Side-chain replacements in a nanobody against Nosema dynein light chain

The starting design is a 112-residue nanobody that sits against dynein light chain from Nosema, mainly through its CDR2 loop, with help from CDR1, CDR3 and the framework. None of these binders was made or tested, so all structures and binding effects are predictions.

Target sequence: MSDAQSVKEDKKESKEEPKNDEPVIEFDKSKKFPEEIKEEVRKALLPMLSKPSPTTISKNLVSMLNKKFGNGWNVVTGGHFSGSFTYIEGFYTECKVKDLVISIFKIYIPQK

Starting nanobody sequence: EVQLVESGGGLVQAGGSLRLSCVASGIDFNFDYAAWYRQPPGNERDWVATIVYGLTSYADSVKGRFTVSRDNAKNTLYLQMNSLEPEDTATYYCWDERRKIWGQGTLVTVSS

Backbone model:
Amino acid sequence: MSDAQSVKEDKKESKEEPKNDEPVIEFDKSKKFPEEIKEEVRKALLPMLSKPSPTTISKNLVSMLNKKFGNGWNVVTGGHFSGSFTYIEGFYTECKVKDLVISIFKIYIPQK
Amino acid sequence: EVQLVESGGGLVQAGGSLRLSCVASGIDFNFDYAAWYRQPPGNERDWVATIVYGLTSYADSVKGRFTVSRDNAKNTLYLQMNSLEPEDTATYYCWDERRKIWGQGTLVTVSS
């Protein structure tokens, strides 16, 4: 008689969720992209979301990505658009935050 | 000139593992921008995994089962394939993004 195996996973803490102060940054799940780079994109985006500017977002993200992950990054930020890009397979993503769509991709660039 | 030669393919039972190698010959080679693709019998060549300076990205079909890595000292790119399924049956090719060259391919057959 030994049937006690309710091993419960610890829940995250039990706290009331703050409301309306936490913007949601959602990456397109159908696009393949390194997870650690998504994390760095989230960190860089958060401070810009109180007064978002597509030009500033694009410039700051490209600067951060090139500095941390090598050259060849491109970012397009705005509303609805369509485009066709050449990129390294597995290094294209899109994320949405508020009314903005942000396309992020890497190409190969020779060092010289 | 640079040549890429894959090896390590063969017949394996479902649930098994294989490690593929892609050896580069030539002067001043590295696998800083490399990928694995596969071509199932009678089908198009599909992307499997990419590695760029140690950052990796994977197709959904191989998530958690395959790992791409490299050994610069041996000019070798690896694909560790675990929990193989019959749907993984294909000819596997390595790809160098810098030079836009393919290897010759190595056949993997996964039996049920």
């Amino acid at each position: 008689m030994s049937d006690a195996q309710s091993v419960k996973e610890d829940k995250k803490e039990s706290k009331e969720e703050p409301k309306n102060d936490e913007p949601v940054i959602e990456f397109d799940k159908s696009k393949k992209f390194p997870e650690e780079i998504k994390e760095e994109v989230r960190k860089a985006l958060l401070p810009m979301l109180s007064k978002p500017s597509p030009t500033t977002i694009s410039k700051n993200l490209v600067s951060m990505l090139n500095k941390k992950f090598g050259n060849g990054w491109n970012v397009v930020t705005g509303g609805h658009f369509s485009g066709s890009f050449t990129y390294i397979e597995g290094f294209y993503t899109e994320c949405k935050v508020k009314d903005l769509v942000i396309s992020i991709f890497k190409i190969y660039i020779p060092q010289k | 000139e640079v040549q890429l030669v894959e090896s390590g393919g063969g017949l394996v039972q479902a649930g098994g593992s294989l490690r593929l190698s892609c050896v580069a010959s030539g002067i001043d080679f590295n696998f800083d921008y490399a990928a694995w693709y596969r071509q199932p019998p009678g089908n198009e060549r599909d992307w499997v995994a990419t590695i760029v300076y140690g950052l990796t990205s994977y197709a959904d079909s191989v998530k958690g089962r395959f790992t791409v890595s490299r050994d610069n000292a041996k000019n070798t790119l690896y694909l560790q394939m675990n929990s193989l399924e019959p749907e993984d049956t294909a000819t596997y090719y390595c790809w160098d993004e810098r030079r836009k060259i393919w290897g010759q391919g190595t056949l993997v057959t996964v039996s049920s």

Numbering runs sequentially along each chain, without an antibody scheme. The binder's CDR2 residues Thr50, Val52, Leu55 and Ser57 surround the target loop running from Ile88 to Phe91. Framework residues Trp47 and Asp60 meet target Lys32, while Tyr33 in CDR1 and Arg98 in CDR3 reach target Tyr108. Each step alters the template, meaning the best design so far. Replaced residues always belong to the binder.

The first step changes Leu55 to Ala in CDR2, where the leucine lies against target Glu36, Ile37, Phe69 and Phe91. The modelled interaction gets stronger, and the variant becomes the template. Alanine touches target Pro34, Ile37 and Phe91. A smaller side chain may let the loop settle more comfortably among its present neighbours.

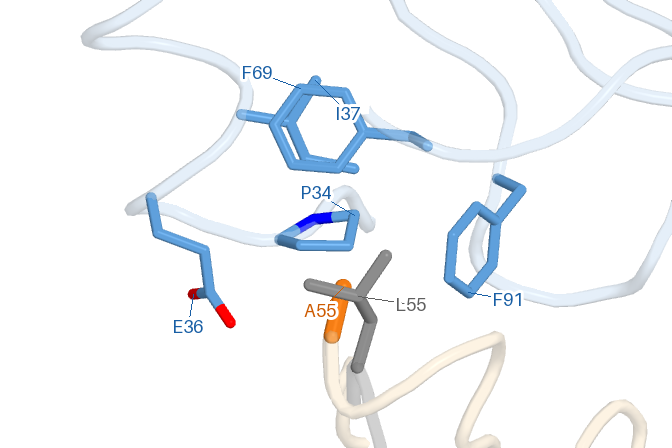
Leu55 to Ala beside target Pro34, Glu36, Ile37, Phe69 and Phe91, with the old side chain gray, the new one orange and target residues blue. Each close-up shows one of several predicted models, with close polar atoms joined by dashes; the discussion ignores those that don't recur across predictions.

Next comes Tyr53 to Glu, also in CDR2. The tyrosine rests on target Gly70 and hydrogen-bonds to Gln111. This replacement is predicted to improve binding and is kept. Glutamate only grazes target Phe69 and Gly70, so its own contacts do not explain the gain. Elsewhere, binder Arg98 gains a hydrogen bond to target Tyr108, and binder Tyr33 loses one to Lys106.

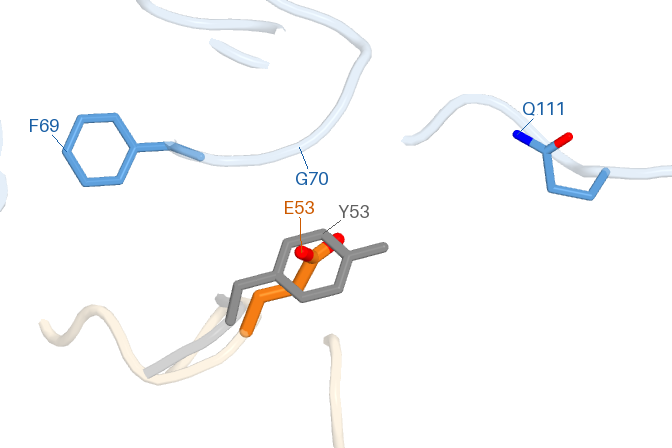
Tyr53 to Glu, with target Phe69, Gly70 and Gln111.

The third step pairs Asp28 to Pro in CDR1 with Ala55 to Leu. Asp28 has no lasting contact with the target, and Ala55 now touches Pro34 and Phe91. Predicted binding is about the same, so the template stays. Proline also makes no stable contact, while leucine regains target Glu36, Ile37 and Phe69. A broader contact surface need not bring a benefit.

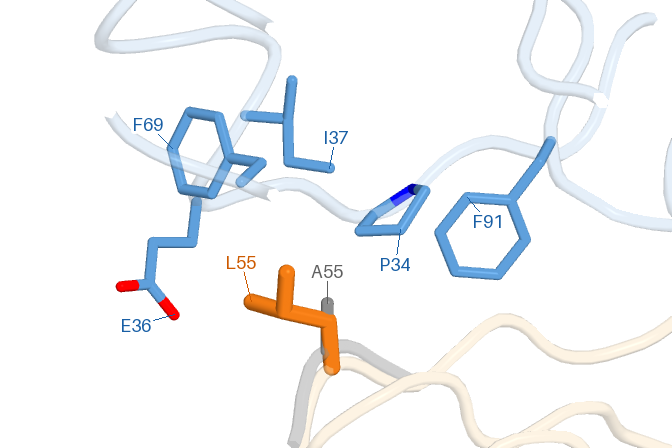
Ala55 to Leu, with target Pro34, Glu36, Ile37, Phe69 and Phe91.

Glu53 to Tyr is then combined with Ser57 to Trp. The glutamate skims target Phe69 and Gly70; the serine lies against Pro34 and hydrogen-bonds to the backbones of Phe33 and Gly90. The pair is predicted to destabilize the complex greatly, and no reliable pose emerges. Only Trp57 separates this variant from the first step's design, which points to the tryptophan. Its rings probably cannot fit where serine tucks against the target backbone.

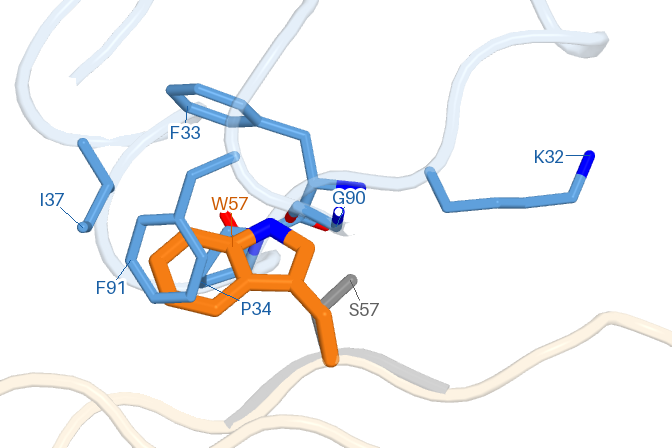
Ser57 to Trp, overlaid on the template's pose beside target Phe33, Pro34, Gly90 and Phe91.

In CDR1, Tyr33 to Gly removes a ring that contacts target Ile88, Lys106 and Tyr108. The modelled interaction is essentially unchanged, and the template is retained. Glycine hardly reaches Tyr108, but binder Asp32 now hydrogen-bonds to and leans on that residue, and binder Glu97 also touches it. These neighbours appear to compensate for the missing ring.

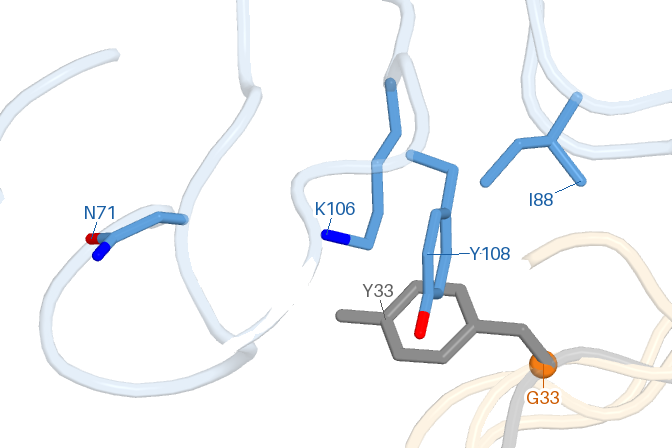
Tyr33 to Gly, with target Asn71, Ile88, Lys106 and Tyr108.

The sixth step takes Asp28 to Ile, at a position without steady target contact. Predicted binding holds level, and the replacement is not adopted. Isoleucine stays clear of the target too, which probably explains why swapping a charge for a hydrophobic group matters so little.

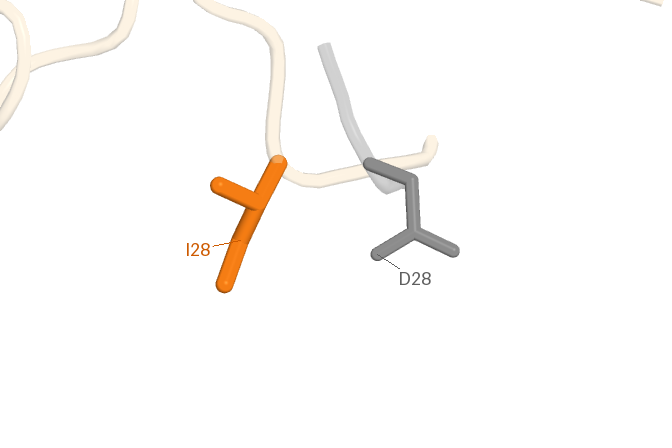
Asp28 to Ile, with the old binder overlaid on the new pose and no target residue near enough to draw.

Thr50 to His follows, together with Ala55 to Leu. The threonine hydrogen-bonds to the backbone of target Glu89 and sits against Phe91, while the alanine touches Pro34 and Phe91. This variant is predicted to bind far more weakly and is dropped. It has no dependable pose. Since Leu55 is tolerated in other designs, histidine is the likelier cause, perhaps because its ring crowds the target loop.

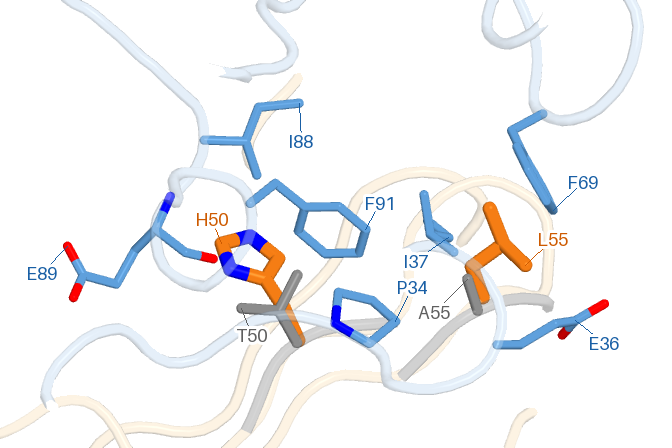
Thr50 to His and Ala55 to Leu, with target Pro34, Ile37, Phe69, Glu89 and Phe91.

Another step couples Thr50 to Asp with Glu97 to Pro in CDR3. It removes threonine's contacts with target Glu89 and Phe91, and glutamate's with Ile88. The modelled interaction gets much weaker, with no trustworthy pose. Aspartate may be poorly suited to a site beside a phenyl ring and an acidic residue, and proline may distort CDR3; the two effects cannot be separated.

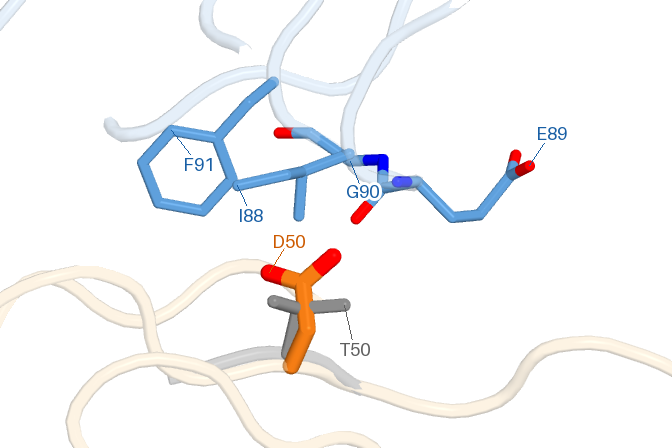
Thr50 to Asp, overlaid on the template's pose beside target Ile88, Glu89, Gly90 and Phe91.

The ninth step joins Tyr33 to His with Val52 to Leu. Both original residues touch target Ile88 and Lys106, with the tyrosine also reaching Tyr108 and the valine Phe91. Together the replacements are predicted to impair binding severely, so neither is kept. Leucine keeps valine's partners, histidine retains only Tyr108, and binder Arg98 loses its hydrogen bond to Tyr108. Binder Ser57 and Glu97 pick up Phe91 and Tyr108, respectively. The longer leucine might shift the fit, but neither replacement can be singled out.

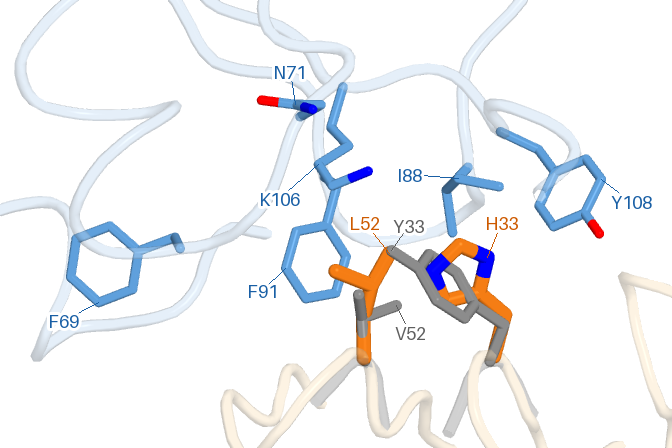
Tyr33 to His and Val52 to Leu, with target Ile88, Phe91, Lys106 and Tyr108.

Tyr33 to Gly is now tried with Ala55 to Leu. In the template, the tyrosine contacts target Ile88, Lys106 and Tyr108, and the alanine contacts Pro34 and Phe91. The combination is predicted to stabilize the complex and becomes the new template. Leucine now lies against target Phe69, Phe91 and Lys106. Glycine barely reaches Tyr108, but binder Asp32 hydrogen-bonds to that residue and to the backbone of Gln111. Binder Ser57 gives up target Phe33, and binder Lys63 loses a salt bridge to Glu35. Neither replacement helped in its earlier appearances on the same template, so they seem to cooperate: removing the tyrosine may let the binder shift and seat leucine differently.

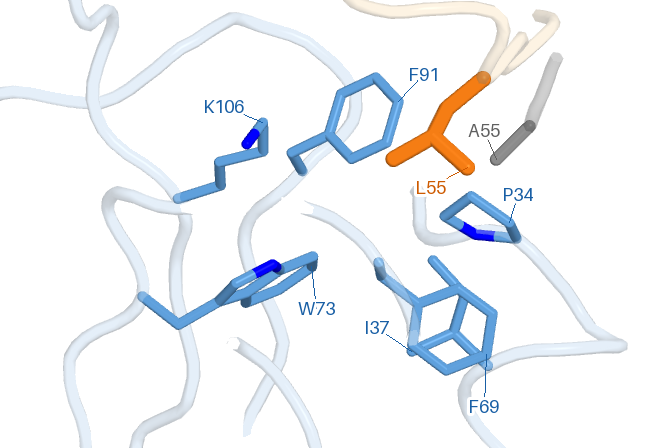
Ala55 to Leu, with target Pro34, Ile37, Phe69, Trp73, Phe91 and Lys106.

Thr50 to Ile replaces the residue that bonds to the target's Glu89 backbone and touches Phe91. Predicted binding becomes far weaker, leaving no credible pose, and threonine stays. Isoleucine is branched like threonine but is larger and lacks the hydroxyl, suggesting that the site needs a compact hydrogen-bonding group.

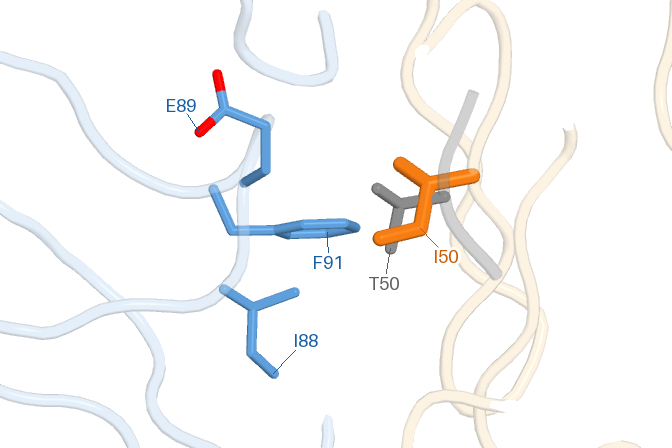
Thr50 to Ile, with target Ile88, Glu89 and Phe91.

The twelfth step is Leu55 to Gln, where leucine meets target Phe69, Phe91 and Lys106. The complex is predicted to be strongly destabilized, and the template stands. Glutamine hydrogen-bonds to target Glu36 and touches Ile37, Phe69 and Phe91. The new bond probably cannot repay the cost of placing a polar amide among hydrophobic side chains.

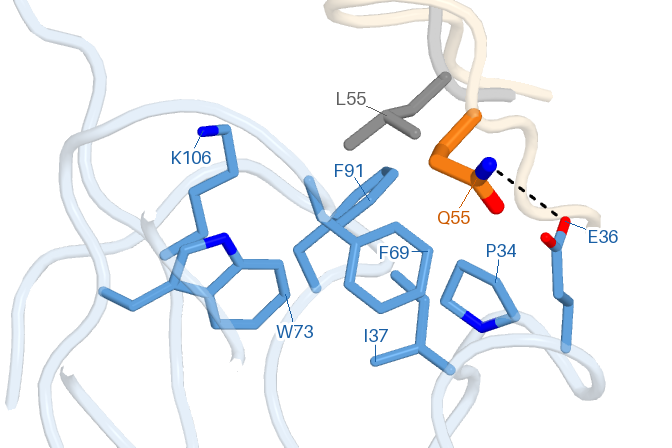
Leu55 to Gln, with target Glu36, Ile37, Phe69, Phe91 and Lys106.

Gly33 to Val adds a side chain where the template only brushes target Tyr108. The variant is predicted to bind more weakly and is set aside. Valine contacts target Ile88 and Tyr108, but binder Asp32 loses Gln111 and binder Val52 loses Ile88. Filling this space seems to displace useful neighbours.

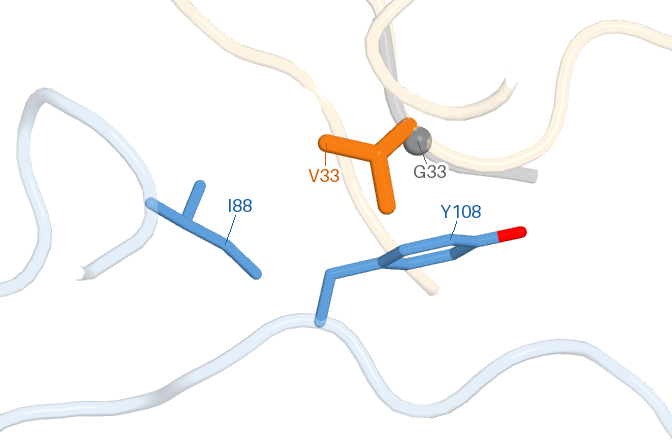
Gly33 to Val, with target Ile88 and Tyr108.

Next is Glu53 to Trp. In the current template, the glutamate forms a salt bridge with target Lys106 and a hydrogen bond to Gln111. The modelled interaction gets weaker, so glutamate remains. Tryptophan rests on target Pro110 and Gln111 without those polar bonds, and binder Asp32 loses its hold on Gln111. An acid appears to suit this spot better than an aromatic ring.

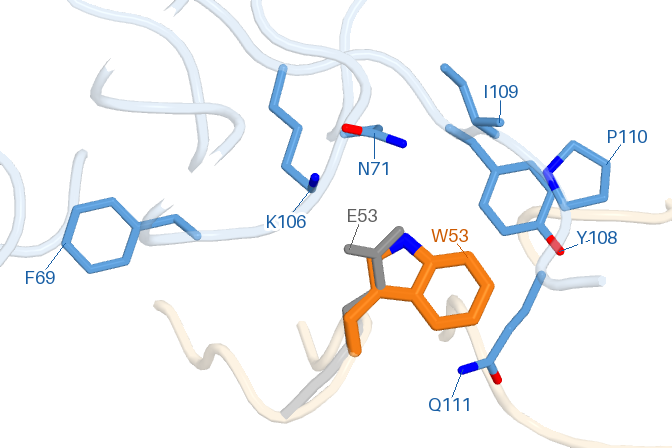
Glu53 to Trp, with target Lys106, Tyr108, Pro110 and Gln111.

The fifteenth step combines Asp32 to His with Ser57 to Ala. The aspartate hydrogen-bonds to target Tyr108 and the Gln111 backbone, and the serine to the Gly90 backbone. The pair is predicted to impair binding and is not carried forward. Histidine still touches Tyr108 and Gln111, and alanine fits against Pro34, Gly90 and Phe91, but the hydrogen bonds are gone. Their loss is the likely cost, though each position's share is unknown.

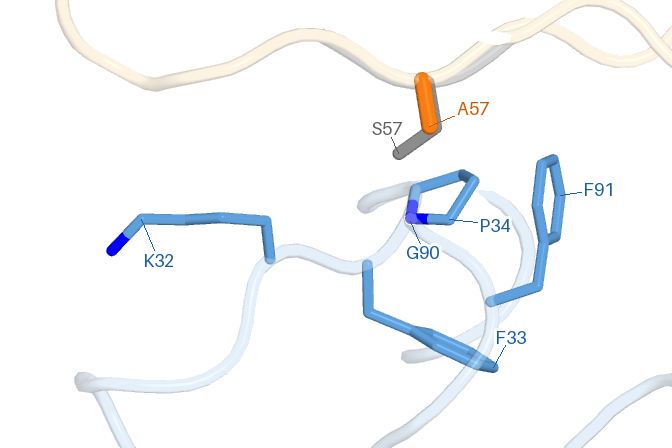
Ser57 to Ala, with target Lys32, Phe33, Pro34, Gly90 and Phe91.

Asp32 to His is also paired with Ser57 to Lys, again replacing the residues bonded to target Tyr108, Gln111 and Gly90. This design is predicted to bind much more weakly than the template. No convincing pose is found. It differs from the preceding variant only at position 57, so the extra damage points to lysine, probably too long for this close fit.

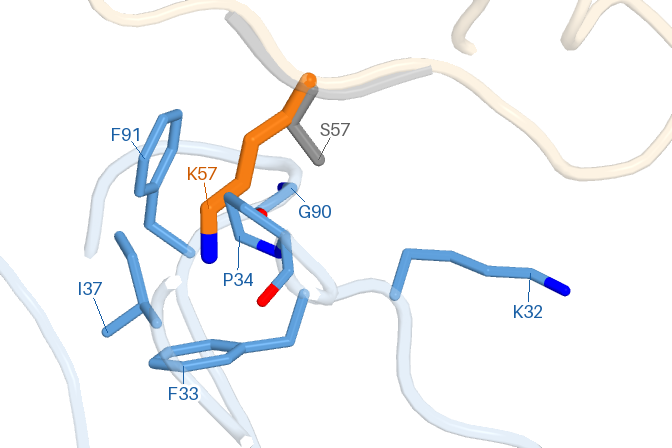
Ser57 to Lys, overlaid on the template's pose beside target Lys32, Pro34, Gly90 and Phe91.

Thr50 to Asn puts an amide in place of the threonine that contacts the target's Glu89 backbone and Phe91. The modelled interaction gets far weaker, and the template is unchanged. Asparagine keeps both the bond and the packing. Binder Asp32 loses its hydrogen bond to Tyr108, while binder Lys63 regains its salt bridge to Glu35. These shifts do not readily explain so large a drop, but threonine's shape may matter as much as its hydroxyl.

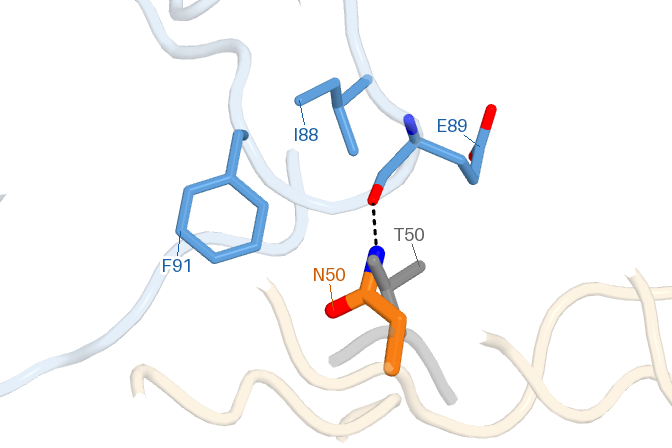
Thr50 to Asn, with target Ile88, Glu89 and Phe91.

The best design overall is the template from the tenth step. It differs from the start by Tyr33 to Gly and Tyr53 to Glu, with Leu55 restored. It has a confidently modelled interface and is predicted to bind far more tightly than the starting nanobody.

Final nanobody sequence: EVQLVESGGGLVQAGGSLRLSCVASGIDFNFDGAAWYRQPPGNERDWVATIVEGLTSYADSVKGRFTVSRDNAKNTLYLQMNSLEPEDTATYYCWDERRKIWGQGTLVTVSS

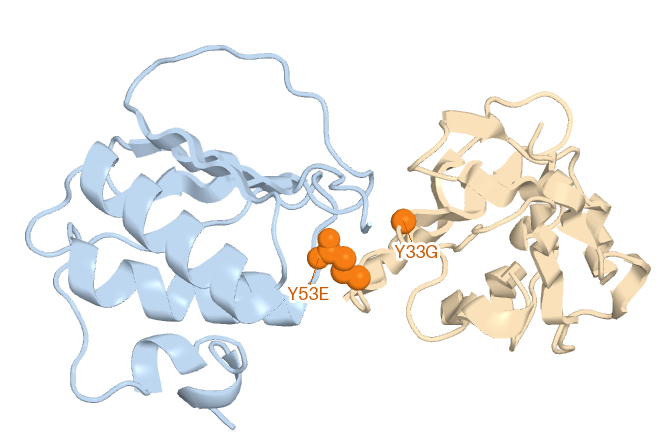
The whole final complex, with the target pale blue, the binder pale orange and side chains that differ from the start as orange spheres.

For this target, the predictions favor a close CDR2 fit around the loop from Ile88 to Phe91. Binder Thr50 and Ser57 supply compact hydroxyl side chains that bond to its backbone. Binder Val52 and Leu55 provide hydrophobic cover for Phe91 and its neighbours, with leucine favored when position 33 is glycine. At the polar edge, they favor acids: binder Glu53 for target Lys106 and Gln111, and binder Asp32 for Tyr108 and the Gln111 backbone. Binder Trp47, Glu97 and Arg98 add packing, though none was varied alone, and position 28 seems to matter little. The predictions argue against replacing Thr50, adding bulk at 57, putting a polar amide at 55 or an aromatic ring at 53, and filling the space at 33 with valine.